Engineer: The target is septation protein SpoVG from an unclassified Bacillota, possibly just one domain of it: MELKLKSFTKVEKREDSKLRGYASVTIDDCFAVESIRLLEGVKGLYLGFPSREYVNKEGETVHKDTCHPVNPETRKQFEDLIFAEYNKSE

The starting antibody Fv, numbered sequentially along each chain, is: VH: EVQLVQSGAEVKKPGASVKVSCEASGYDFASFEMNWVRQATGQGPEWMGWMIPKYDDTGYAQKFQGRVTLTGDTSISTAYMELSSLRSEDTAVYYCARTYGNNVVTYALFLRLWGRGTLVTVSS VL: DIVMTQSPSILSASVGDRVTITCRASQTIRDNLAWYQQKPAEAPKLLIYKASNLLSGVPSRFSGSGSGTEFTLTISSLQPDDFGIYYCQQSFTDPSNFGQGTKVEIK

Predicted starting complex, target first:
């Protein structure tokens, strides 16, 4: 599986937010994954994959991933690609 | 049906460690932030830290940095809080608490769902 | 760290009274404030989130207001079930500190 960075938009760091950017990635030059969030937690960077909102039985707004890697190797490919782009200007 | 079930009360000696479990049911454990809060008798709640199982991401209050470890096991929907080098001042009720919603962009969220608490007594 | 300071520490009131509890943050937290009620031997219970949003199932006599650094919890007509300890908590940034509490007790 071949991943290519389609775009990366850096987001201004804010004290109350883990968000650092948005990435779009193409898979095998035939499928695109848009709006992947780059997040920075205490242990380092991680990715928030595309999700949709719904309201659960308790009335809470909940996010559910709609597109995401299903194995560690694929997850690492996305991470390696996107983290490298972010780290170029840090 | 949505609930957090904590392990039972513990009595420990100074210098020991304690590991409290918090089993979640009725919701997607991996995708929600779990917080740990303790409360000594006659005092207000004291926030200890958070952890998000899906991302293996954690944050600790500086007071507990180096003594507390927060973990989760998604296969059994269980969060753990381990506190080491126990002192008498660590005697408290320890709560697990899940956030209102699962927005992972912000650092802190409101605590909607609470366990009943686990009394940890540290005495010589 | 953001320090959350509540006043008063103890509030003596009668059933039917209007009571107001104040919470002050050491820096702006926008509207990222929650209010909790705690009864003896129980976990805290979320009442209000994002400063003014009443959680489903909480009586309408509870209301919250404020933004920035000053916040209030108001109980319009105090009921017997409302005696207990009230805490505010900021959710703007880590560590997500609580106030020291306000005990509401029978006059």
């Amino acid at each position: 599986m071949e991943l290519k960075l389609k775009s990366f938009t850096k987001v201004e760091k804010r004290e109350d937010s883990k968000l650092r950017g948005y990435a779009s990635v193409t898979i095998d030059d035939c499928f695109a994954v848009e709006s992947i969030r780059l997040l920075e937690g205490v242990k380092g960077l991680y990715l928030g994959f595309p999700s949709r909102e719904y309201v659960n039985k308790e009335g809470e707004t909940v996010h559910k991933d709609t597109c995401h890697p299903v194995n560690p190797e694929t997850r690492k490919q996305f991470e390696d690609l996107i983290f490298a782009e972010y780290n170029k200007s840090e | 049906e949505v609930q957090l079930v904590q392990s039972g009360a513990e009595v420990k000696k100074p210098g020991a460690s304690v590991k409290v479990s918090c089993e979640a049911s009725g919701y997607d454990f991996a995708s929600f932030e779990m917080n740990w809060v303790r409360q000594a008798t006659g005092q207000g709640p004291e926030w200890m830290g958070w952890m998000i199982p899906k991302y293996d991401d954690t944050g600790y209050a500086q007071k507990f940095q180096g003594r507390v470890t927060l973990t989760g096991d998604t296969s059994i929907s269980t969060a753990y809080m381990e506190l080491s080098s126990l002192r008498s001042e660590d005697t408290a009720v320890y709560y697990c608490a899940r956030t209102y919603g699962n927005n992972v962009v912000t650092y802190a969220l409101f605590l909607r769902l609470w366990g009943r608490g686990t009394l940890v007594t540290v005495s010589s | 760290d953001i320090v959350m300071t509540q006043s008063p520490s103890i509030l003596s009131a009668s059933v039917g009274d209007r009571v107001t509890i104040t919470c002050r943050a050491s820096q702006t937290i926008r509207d990222n404030l929650a209010w909790y009620q705690q009864k003896p031997a129980e976990a805290p219970k979320l009442l209000i989130y994002k400063a003014s949003n009443l959680l489903s199932g909480v009586p309408s006599r509870f209301s919250g207001s404020g933004s920035g650094t000053e916040f209030t919890l108001t109980i319009s007509s105090l009921q017997p079930d409302d005696f207990g300890i009230y805490y505010c908590q900021q959710s703007f940034t880590d560590p997500s500190n609580f106030g020291q509490g306000t005990k509401v007790e029978i006059k």

Analyst: Every structure and outcome here is a model's prediction, not an experimental measurement.

Engineer: How do you rate heavy-chain K54H together with light-chain R30N?

Analyst: Very harmful to predicted binding. In the parent sequence, heavy-chain K54 forms a salt bridge with target D65, and light-chain R30 forms one with target D16 while lying near the like-charged R14. The mutant cannot be placed reliably on the target. Losing positive charge opposite those aspartates may be why, but neither mutation is tested alone. Both are dropped.

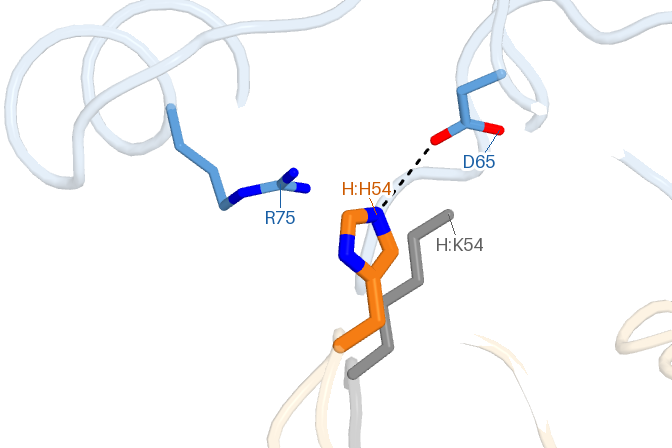
Heavy-chain K54H with target D65 and R75, showing the old side chain in gray, the new one in orange and target residues in blue. Here and below, any dashes link polar atoms that lie close in one sampled model; the description keeps to bonds found in a majority of the models.

Engineer: Does the binder attach better after heavy-chain E33Y?

Analyst: Yes, it is predicted to attach far better. The glutamate in CDR-H1 has no consistent partner, whereas tyrosine hydrogen-bonds to target K18. Heavy-chain D57 and light-chain T93 gain contact with target V42 and E15, respectively, although heavy-chain D56 and D57 lose their salt bridges to target K43 and K18. An aromatic ring may fill this spot better than an unpaired acid. This becomes the parent sequence.

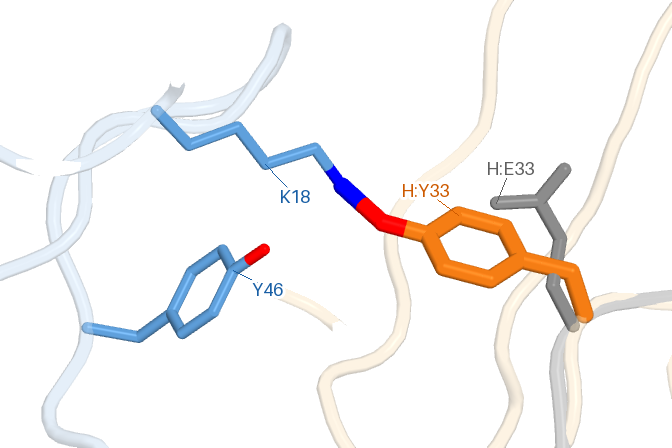
Heavy-chain E33Y with target K18 and Y46.

Engineer: Does heavy-chain V105L make it less sticky?

Analyst: Yes, much less sticky in the prediction. This CDR-H3 residue keeps its backbone hydrogen bond to target K18, and leucine adds contact with target R37. Heavy-chain V104 also settles against target L39. However, heavy-chain D57 loses its packing against target V42, and heavy-chain Y100 loses its bond to the target's G59 backbone. These shifts do not clearly explain so large a drop. Valine stays.

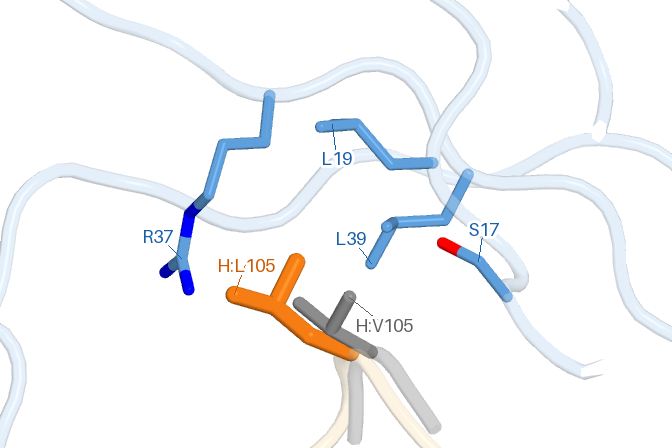
Heavy-chain V105L with target S17, L19, R37 and L39.

Engineer: What is your rating of heavy-chain Y33F plus R98L?

Analyst: Very harmful, most likely, and the model finds no dependable binding position. Phenylalanine lacks the hydroxyl that bonds to target K18, and leucine cannot replace the salt bridge from R98 in CDR-H3 to target E60. Either loss could matter, so the parent sequence keeps both residues.

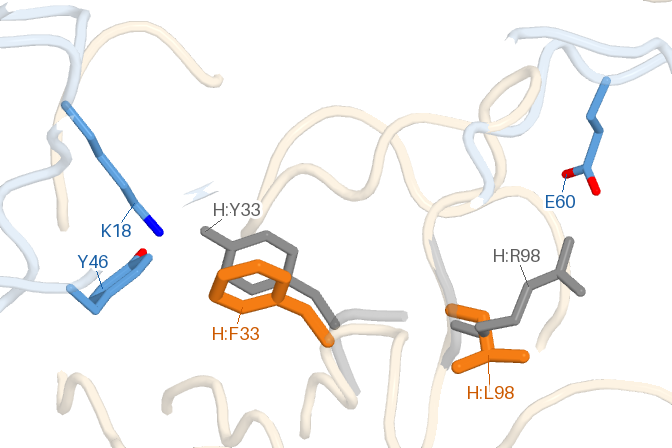
Heavy-chain Y33F and R98L, laid onto the earlier design's pose, with target K18, Y46 and E60.

Engineer: Is attachment any better with heavy-chain Y55D and V105I?

Analyst: No, it is expected to be far worse. Y55 in CDR-H2 rests against target Y46, and aspartate replaces that aromatic surface with a small charged group. Isoleucine could in principle keep the backbone bond from position 105 to target K18, but the predicted complex is too uncertain to tell. Neither mutation is kept.

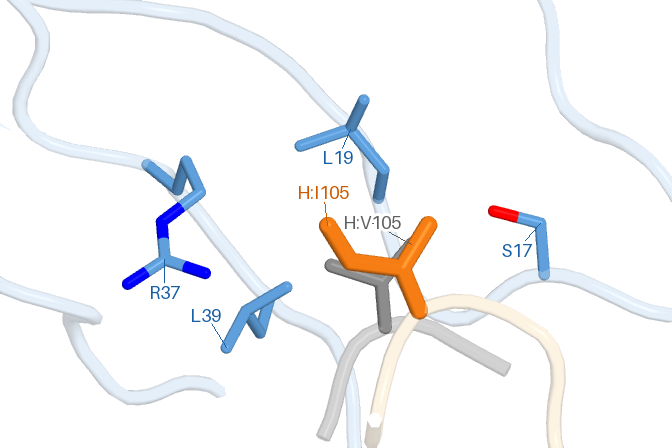
Heavy-chain V105I, laid onto the earlier design's pose, with target S17, L19, R37 and L39.

Engineer: Do heavy-chain T58E and V104I, with light-chain N32Y, reduce stickiness?

Analyst: No, the design is predicted to be stickier. All three original residues only graze the target. Now heavy-chain E58 lies against target K43 and forms a salt bridge with it, while heavy-chain I104 meets target L39 and hydrogen-bonds through its backbone to target K18. Light-chain Y32 both contacts and hydrogen-bonds to target D16. Heavy-chain D56 also regains its bridge to K43. Longer side chains with matching chemistry seem to close gaps, though the credit cannot be divided. All three enter the parent sequence.

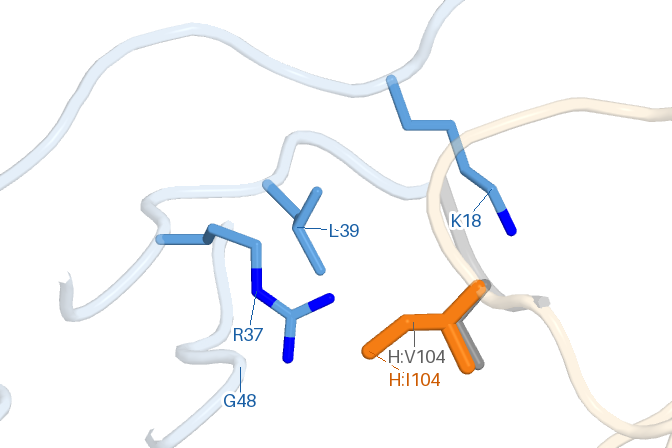
Heavy-chain V104I with target K18, R37, L39 and G48.

Engineer: How would you judge heavy-chain D57E with light-chain R30Y?

Analyst: Harmful, according to the prediction. Glutamate in CDR-H2 keeps the hydrogen bonds to the backbone of target V42 and K43, but its packing shifts from V42 toward K43 and Y46. Light-chain Y30 gives up the salt bridge to target D16 and finds no lasting partner. The cost could come from either site, and both are left as they were.

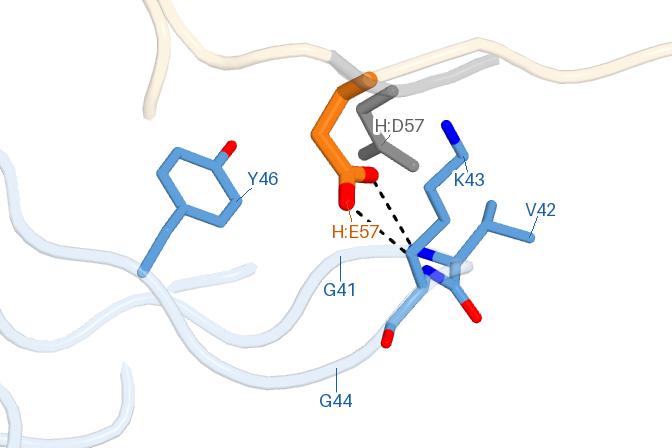
Heavy-chain D57E with target G41, V42, K43, G44 and Y46.

Engineer: Would heavy-chain F32L, E58Y and V105L improve attachment?

Analyst: No, predicted attachment is far weaker. The design removes the ring of heavy-chain F32 from target V62 and the charge of heavy-chain E58 from target K43, and enlarges the residue whose backbone bonds to target K18. With no trustworthy arrangement of the complex, I cannot single out a cause. The parent sequence stands.

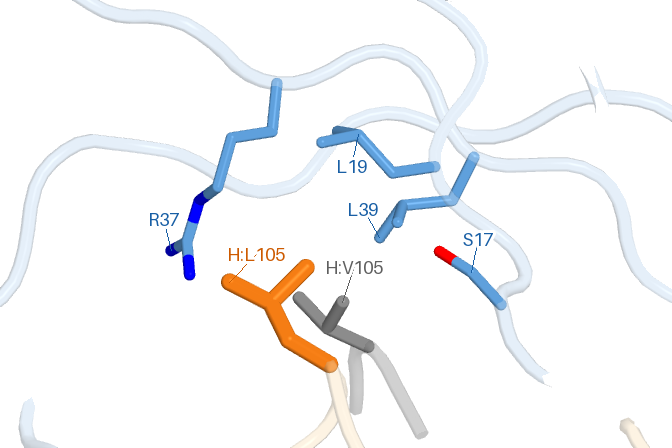
Heavy-chain V105L with target S17, L19, R37 and L39.

Engineer: Is the binder less sticky with heavy-chain Y33F and light-chain R30Q?

Analyst: No, it is modelled as about equally sticky. Heavy-chain F33 only brushes target K18, without the hydrogen bond. Light-chain Q30 sheds both the attraction to target D16 and the repulsion from target R14, which may cancel. This suggests that the earlier gain at position 33 owes more to adding a ring or removing the acid than to the hydroxyl. Neither mutation is adopted.

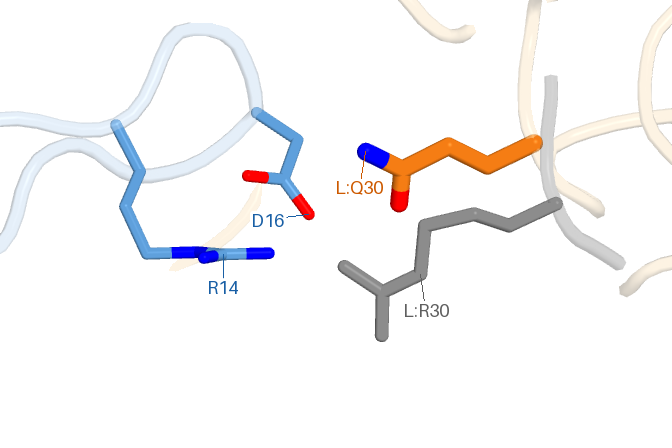
Light-chain R30Q with target R14 and D16.

Engineer: How does heavy-chain T99V rate?

Analyst: Neutral, most likely. Threonine and valine are similar in shape, and both make only glancing contact with target E60 from this CDR-H3 position. Neighboring heavy-chain R98 gains a salt bridge to target E58 without a clear predicted benefit. Threonine remains.

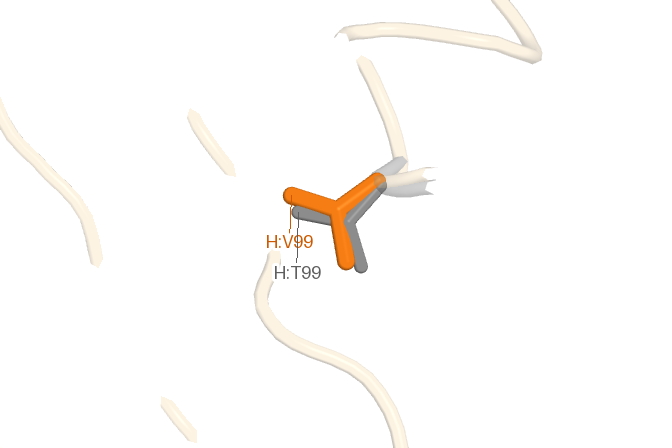
Heavy-chain T99V, with no target residue close enough to be drawn.

Engineer: Does light-chain L55A help it attach?

Analyst: No, predicted attachment is about as before. Neither side chain at this CDR-L2 position consistently reaches the target, which probably explains the tolerance. Heavy-chain N102 loses a hydrogen bond to target H63 at no evident cost. The mutation is not carried forward.

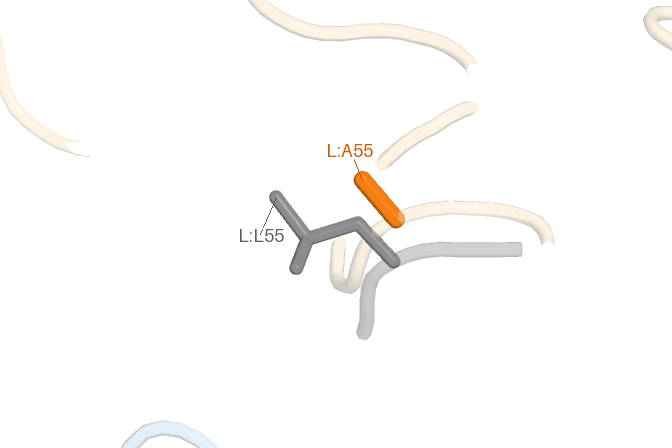
Light-chain L55A, with no target residue near enough to show.

Engineer: Does stickiness fall with heavy-chain G59S, N102P and Y107L?

Analyst: Yes, it is predicted to fall sharply, and no convincing complex emerges. In the parent sequence, heavy-chain N102 lies against target V62 and H63 and hydrogen-bonds to H63. Proline lacks its amide side chain and could distort CDR-H3. Leucine removes the Y107 ring from target D16 and K18, while serine adds bulk where G59 skims target V42. Any of these could contribute, and none is kept.

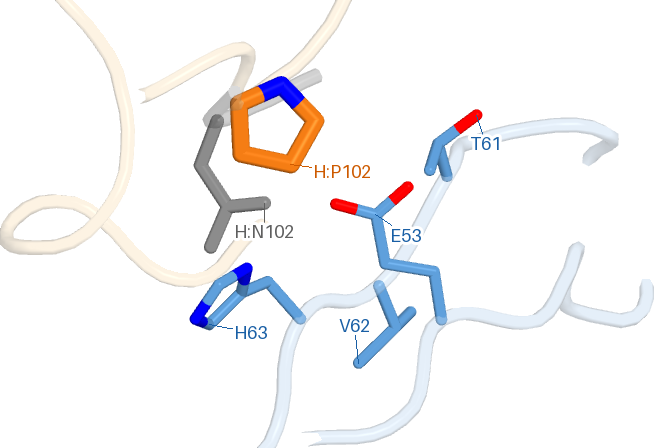
Heavy-chain N102P with target E53, T61, V62 and H63.

Engineer: What is your assessment of heavy-chain D56W, G59W and N103T?

Analyst: Harmful, most likely. Heavy-chain W56 hardly meets target K43, where aspartate makes a salt bridge. Heavy-chain W59 does gain packing against target V42, while T103 loses the asparagine's faint contact with target H63. The added bulk may not repay the lost charge pairing, though the effects are not separated. The parent sequence is unchanged.

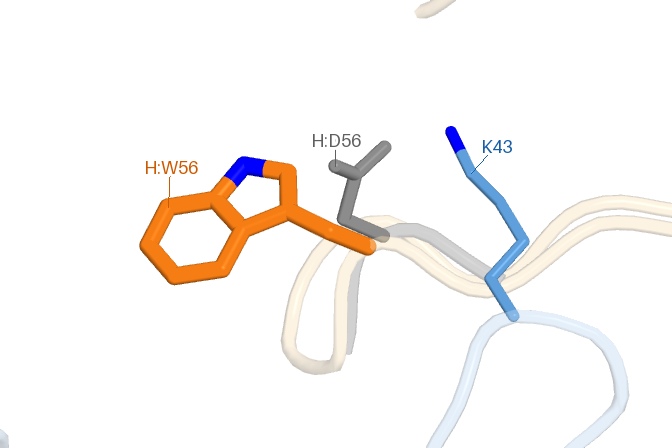
Heavy-chain D56W with target K43.

Engineer: Does the binder hold on better with heavy-chain R98N?

Analyst: No, far less well in the prediction, which no longer settles on a binding position. Asparagine is shorter and uncharged, so it cannot reproduce the salt bridge to target E60. This single mutation points to the arginine as an anchor, and suggests that R98L drives the earlier drop alongside Y33F. Arginine stays.

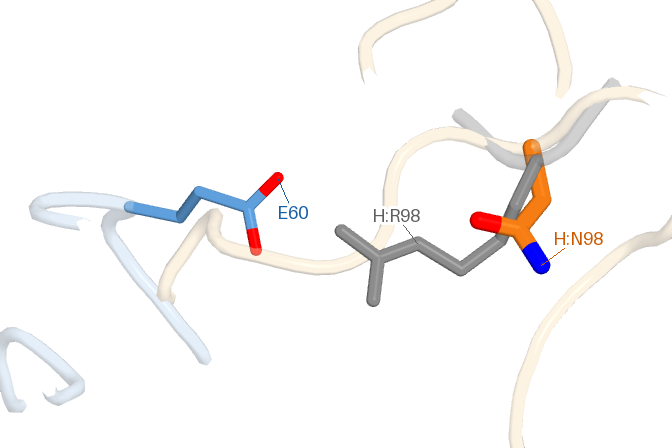
Heavy-chain R98N, laid onto the earlier design's pose, with target E60.

Engineer: Does heavy-chain D57T cost any stickiness?

Analyst: Yes, a great deal of predicted stickiness. Aspartate nestles against target G41 and V42 and hydrogen-bonds to the backbone of V42 and K43. Threonine loses all that and rests against target Y46 instead. Heavy-chain W50 also loses target V42, and heavy-chain D56 loses its bridge to K43. The carboxylate appears to hold CDR-H2 against this target loop, so it is retained.

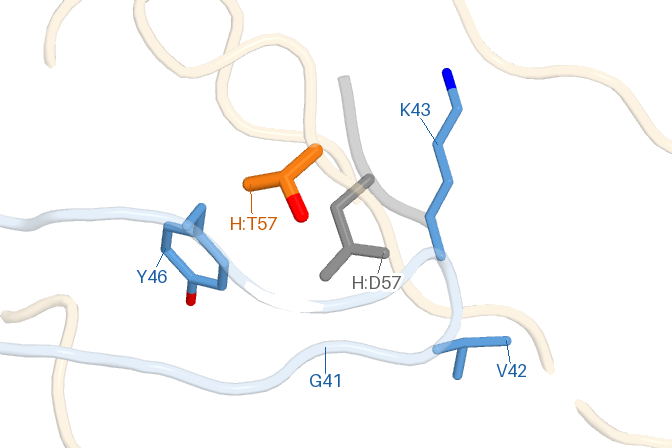
Heavy-chain D57T with target G41, V42, K43 and Y46.

Engineer: How do you rate heavy-chain K54T and I104R with light-chain R30W?

Analyst: Very harmful to predicted binding, with no reliable placement on the target. The design removes the salt bridges from heavy-chain K54 to target D65 and from light-chain R30 to target D16. It also puts a positive charge where heavy-chain I104 meets hydrophobic target L39, near target K18 and R37. That looks unfavorable, but the causes are entangled. All three are dropped.

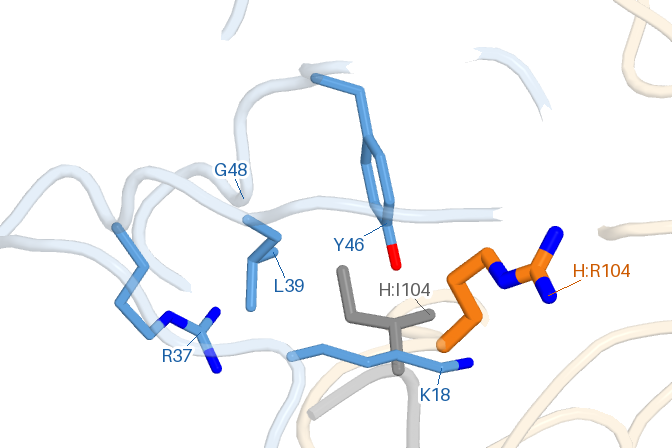
Heavy-chain I104R with target K18, R37, L39, Y46 and G48.

Engineer: Does it attach better with heavy-chain V105L and light-chain P95R?

Analyst: Yes, it is predicted to attach better. Heavy-chain L105 keeps the backbone bond to target K18. Position 95 in CDR-L3 has no regular target contact before or after, but neighboring light-chain D94 now reaches target V42, perhaps because removing proline relaxes the loop. V105L alone is strongly unfavorable in an earlier parent sequence, so its effect may depend on context, or P95R may outweigh it. Both join the parent sequence.

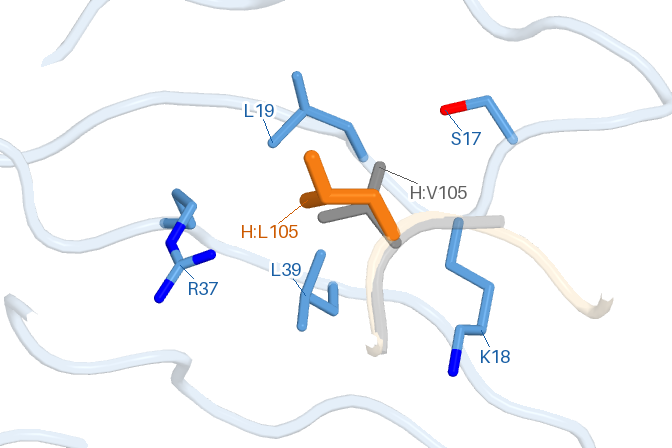
Heavy-chain V105L with target S17, K18, L19, R37 and L39.

Engineer: Is it less sticky with heavy-chain N103Y?

Analyst: No, about equally sticky in the model. Tyrosine in CDR-H3 lies against target H63, which asparagine only grazes, and heavy-chain L105 gains contact with target L39. The contacts do not explain why this extra packing brings no clear gain. Asparagine stays.

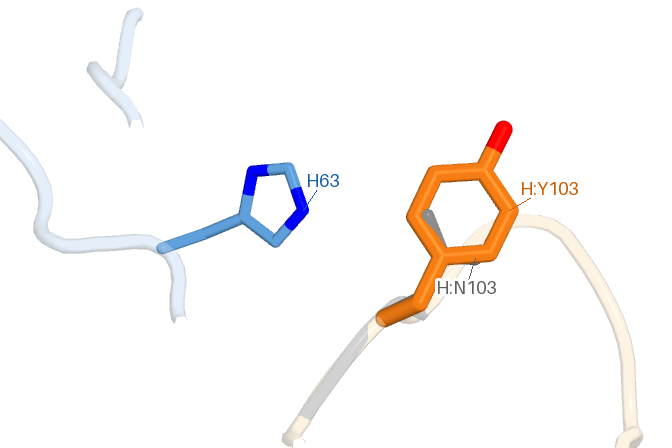
Heavy-chain N103Y with target H63.

Engineer: Which design comes out best overall?

Analyst: The one carrying heavy-chain E33Y, T58E, V104I and V105L with light-chain N32Y and P95R. It is predicted to bind far better than the start, with a confidently modelled interface: VH: EVQLVQSGAEVKKPGASVKVSCEASGYDFASFYMNWVRQATGQGPEWMGWMIPKYDDEGYAQKFQGRVTLTGDTSISTAYMELSSLRSEDTAVYYCARTYGNNILTYALFLRLWGRGTLVTVSS VL: DIVMTQSPSILSASVGDRVTITCRASQTIRDYLAWYQQKPAEAPKLLIYKASNLLSGVPSRFSGSGSGTEFTLTISSLQPDDFGIYYCQQSFTDRSNFGQGTKVEIK

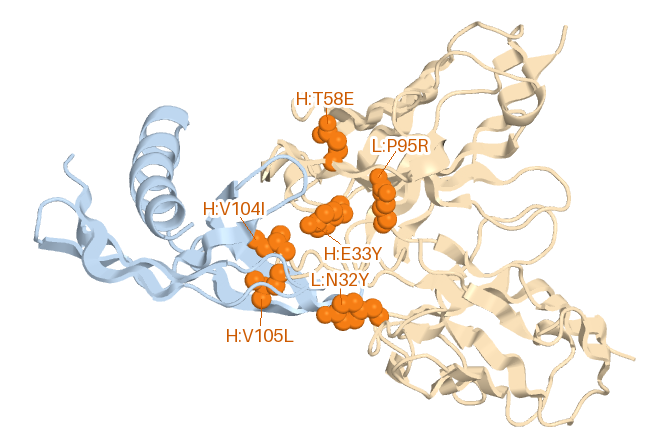
The whole final complex, with the target in pale blue, the binder in pale orange and side chains that differ from the start as orange spheres.

Engineer: What does this target want from a binder?

Analyst: The predictions favor arginine at heavy-chain 98 facing target E60, aspartate at heavy-chain 57 gripping the backbone of target V42 and K43, and an aromatic ring at heavy-chain 33 beside target K18. Single mutations support these three most directly.

Evidence from combined mutations favors acids at heavy-chain 56 and 58 around target K43, lysine at heavy-chain 54 for target D65, a hydrophobic residue at heavy-chain 104 against target L39, and tyrosine at light-chain 32 for target D16. It also favors keeping heavy-chain F32 and N102 along the target strand bearing V62 and H63, Y55 against target Y46, and Y107 against target K18. Heavy-chain 105 bonds to K18 through its backbone, and its preferred side chain seems to depend on the surrounding sequence.

The predictions argue against stripping the charge from heavy-chain 98 or 57 and, less certainly, against proline at heavy-chain 102 or arginine at heavy-chain 104. The substitutions tried singly at heavy-chain 99 and 103 and light-chain 55 make little difference, and added contact alone does not ensure better predicted binding.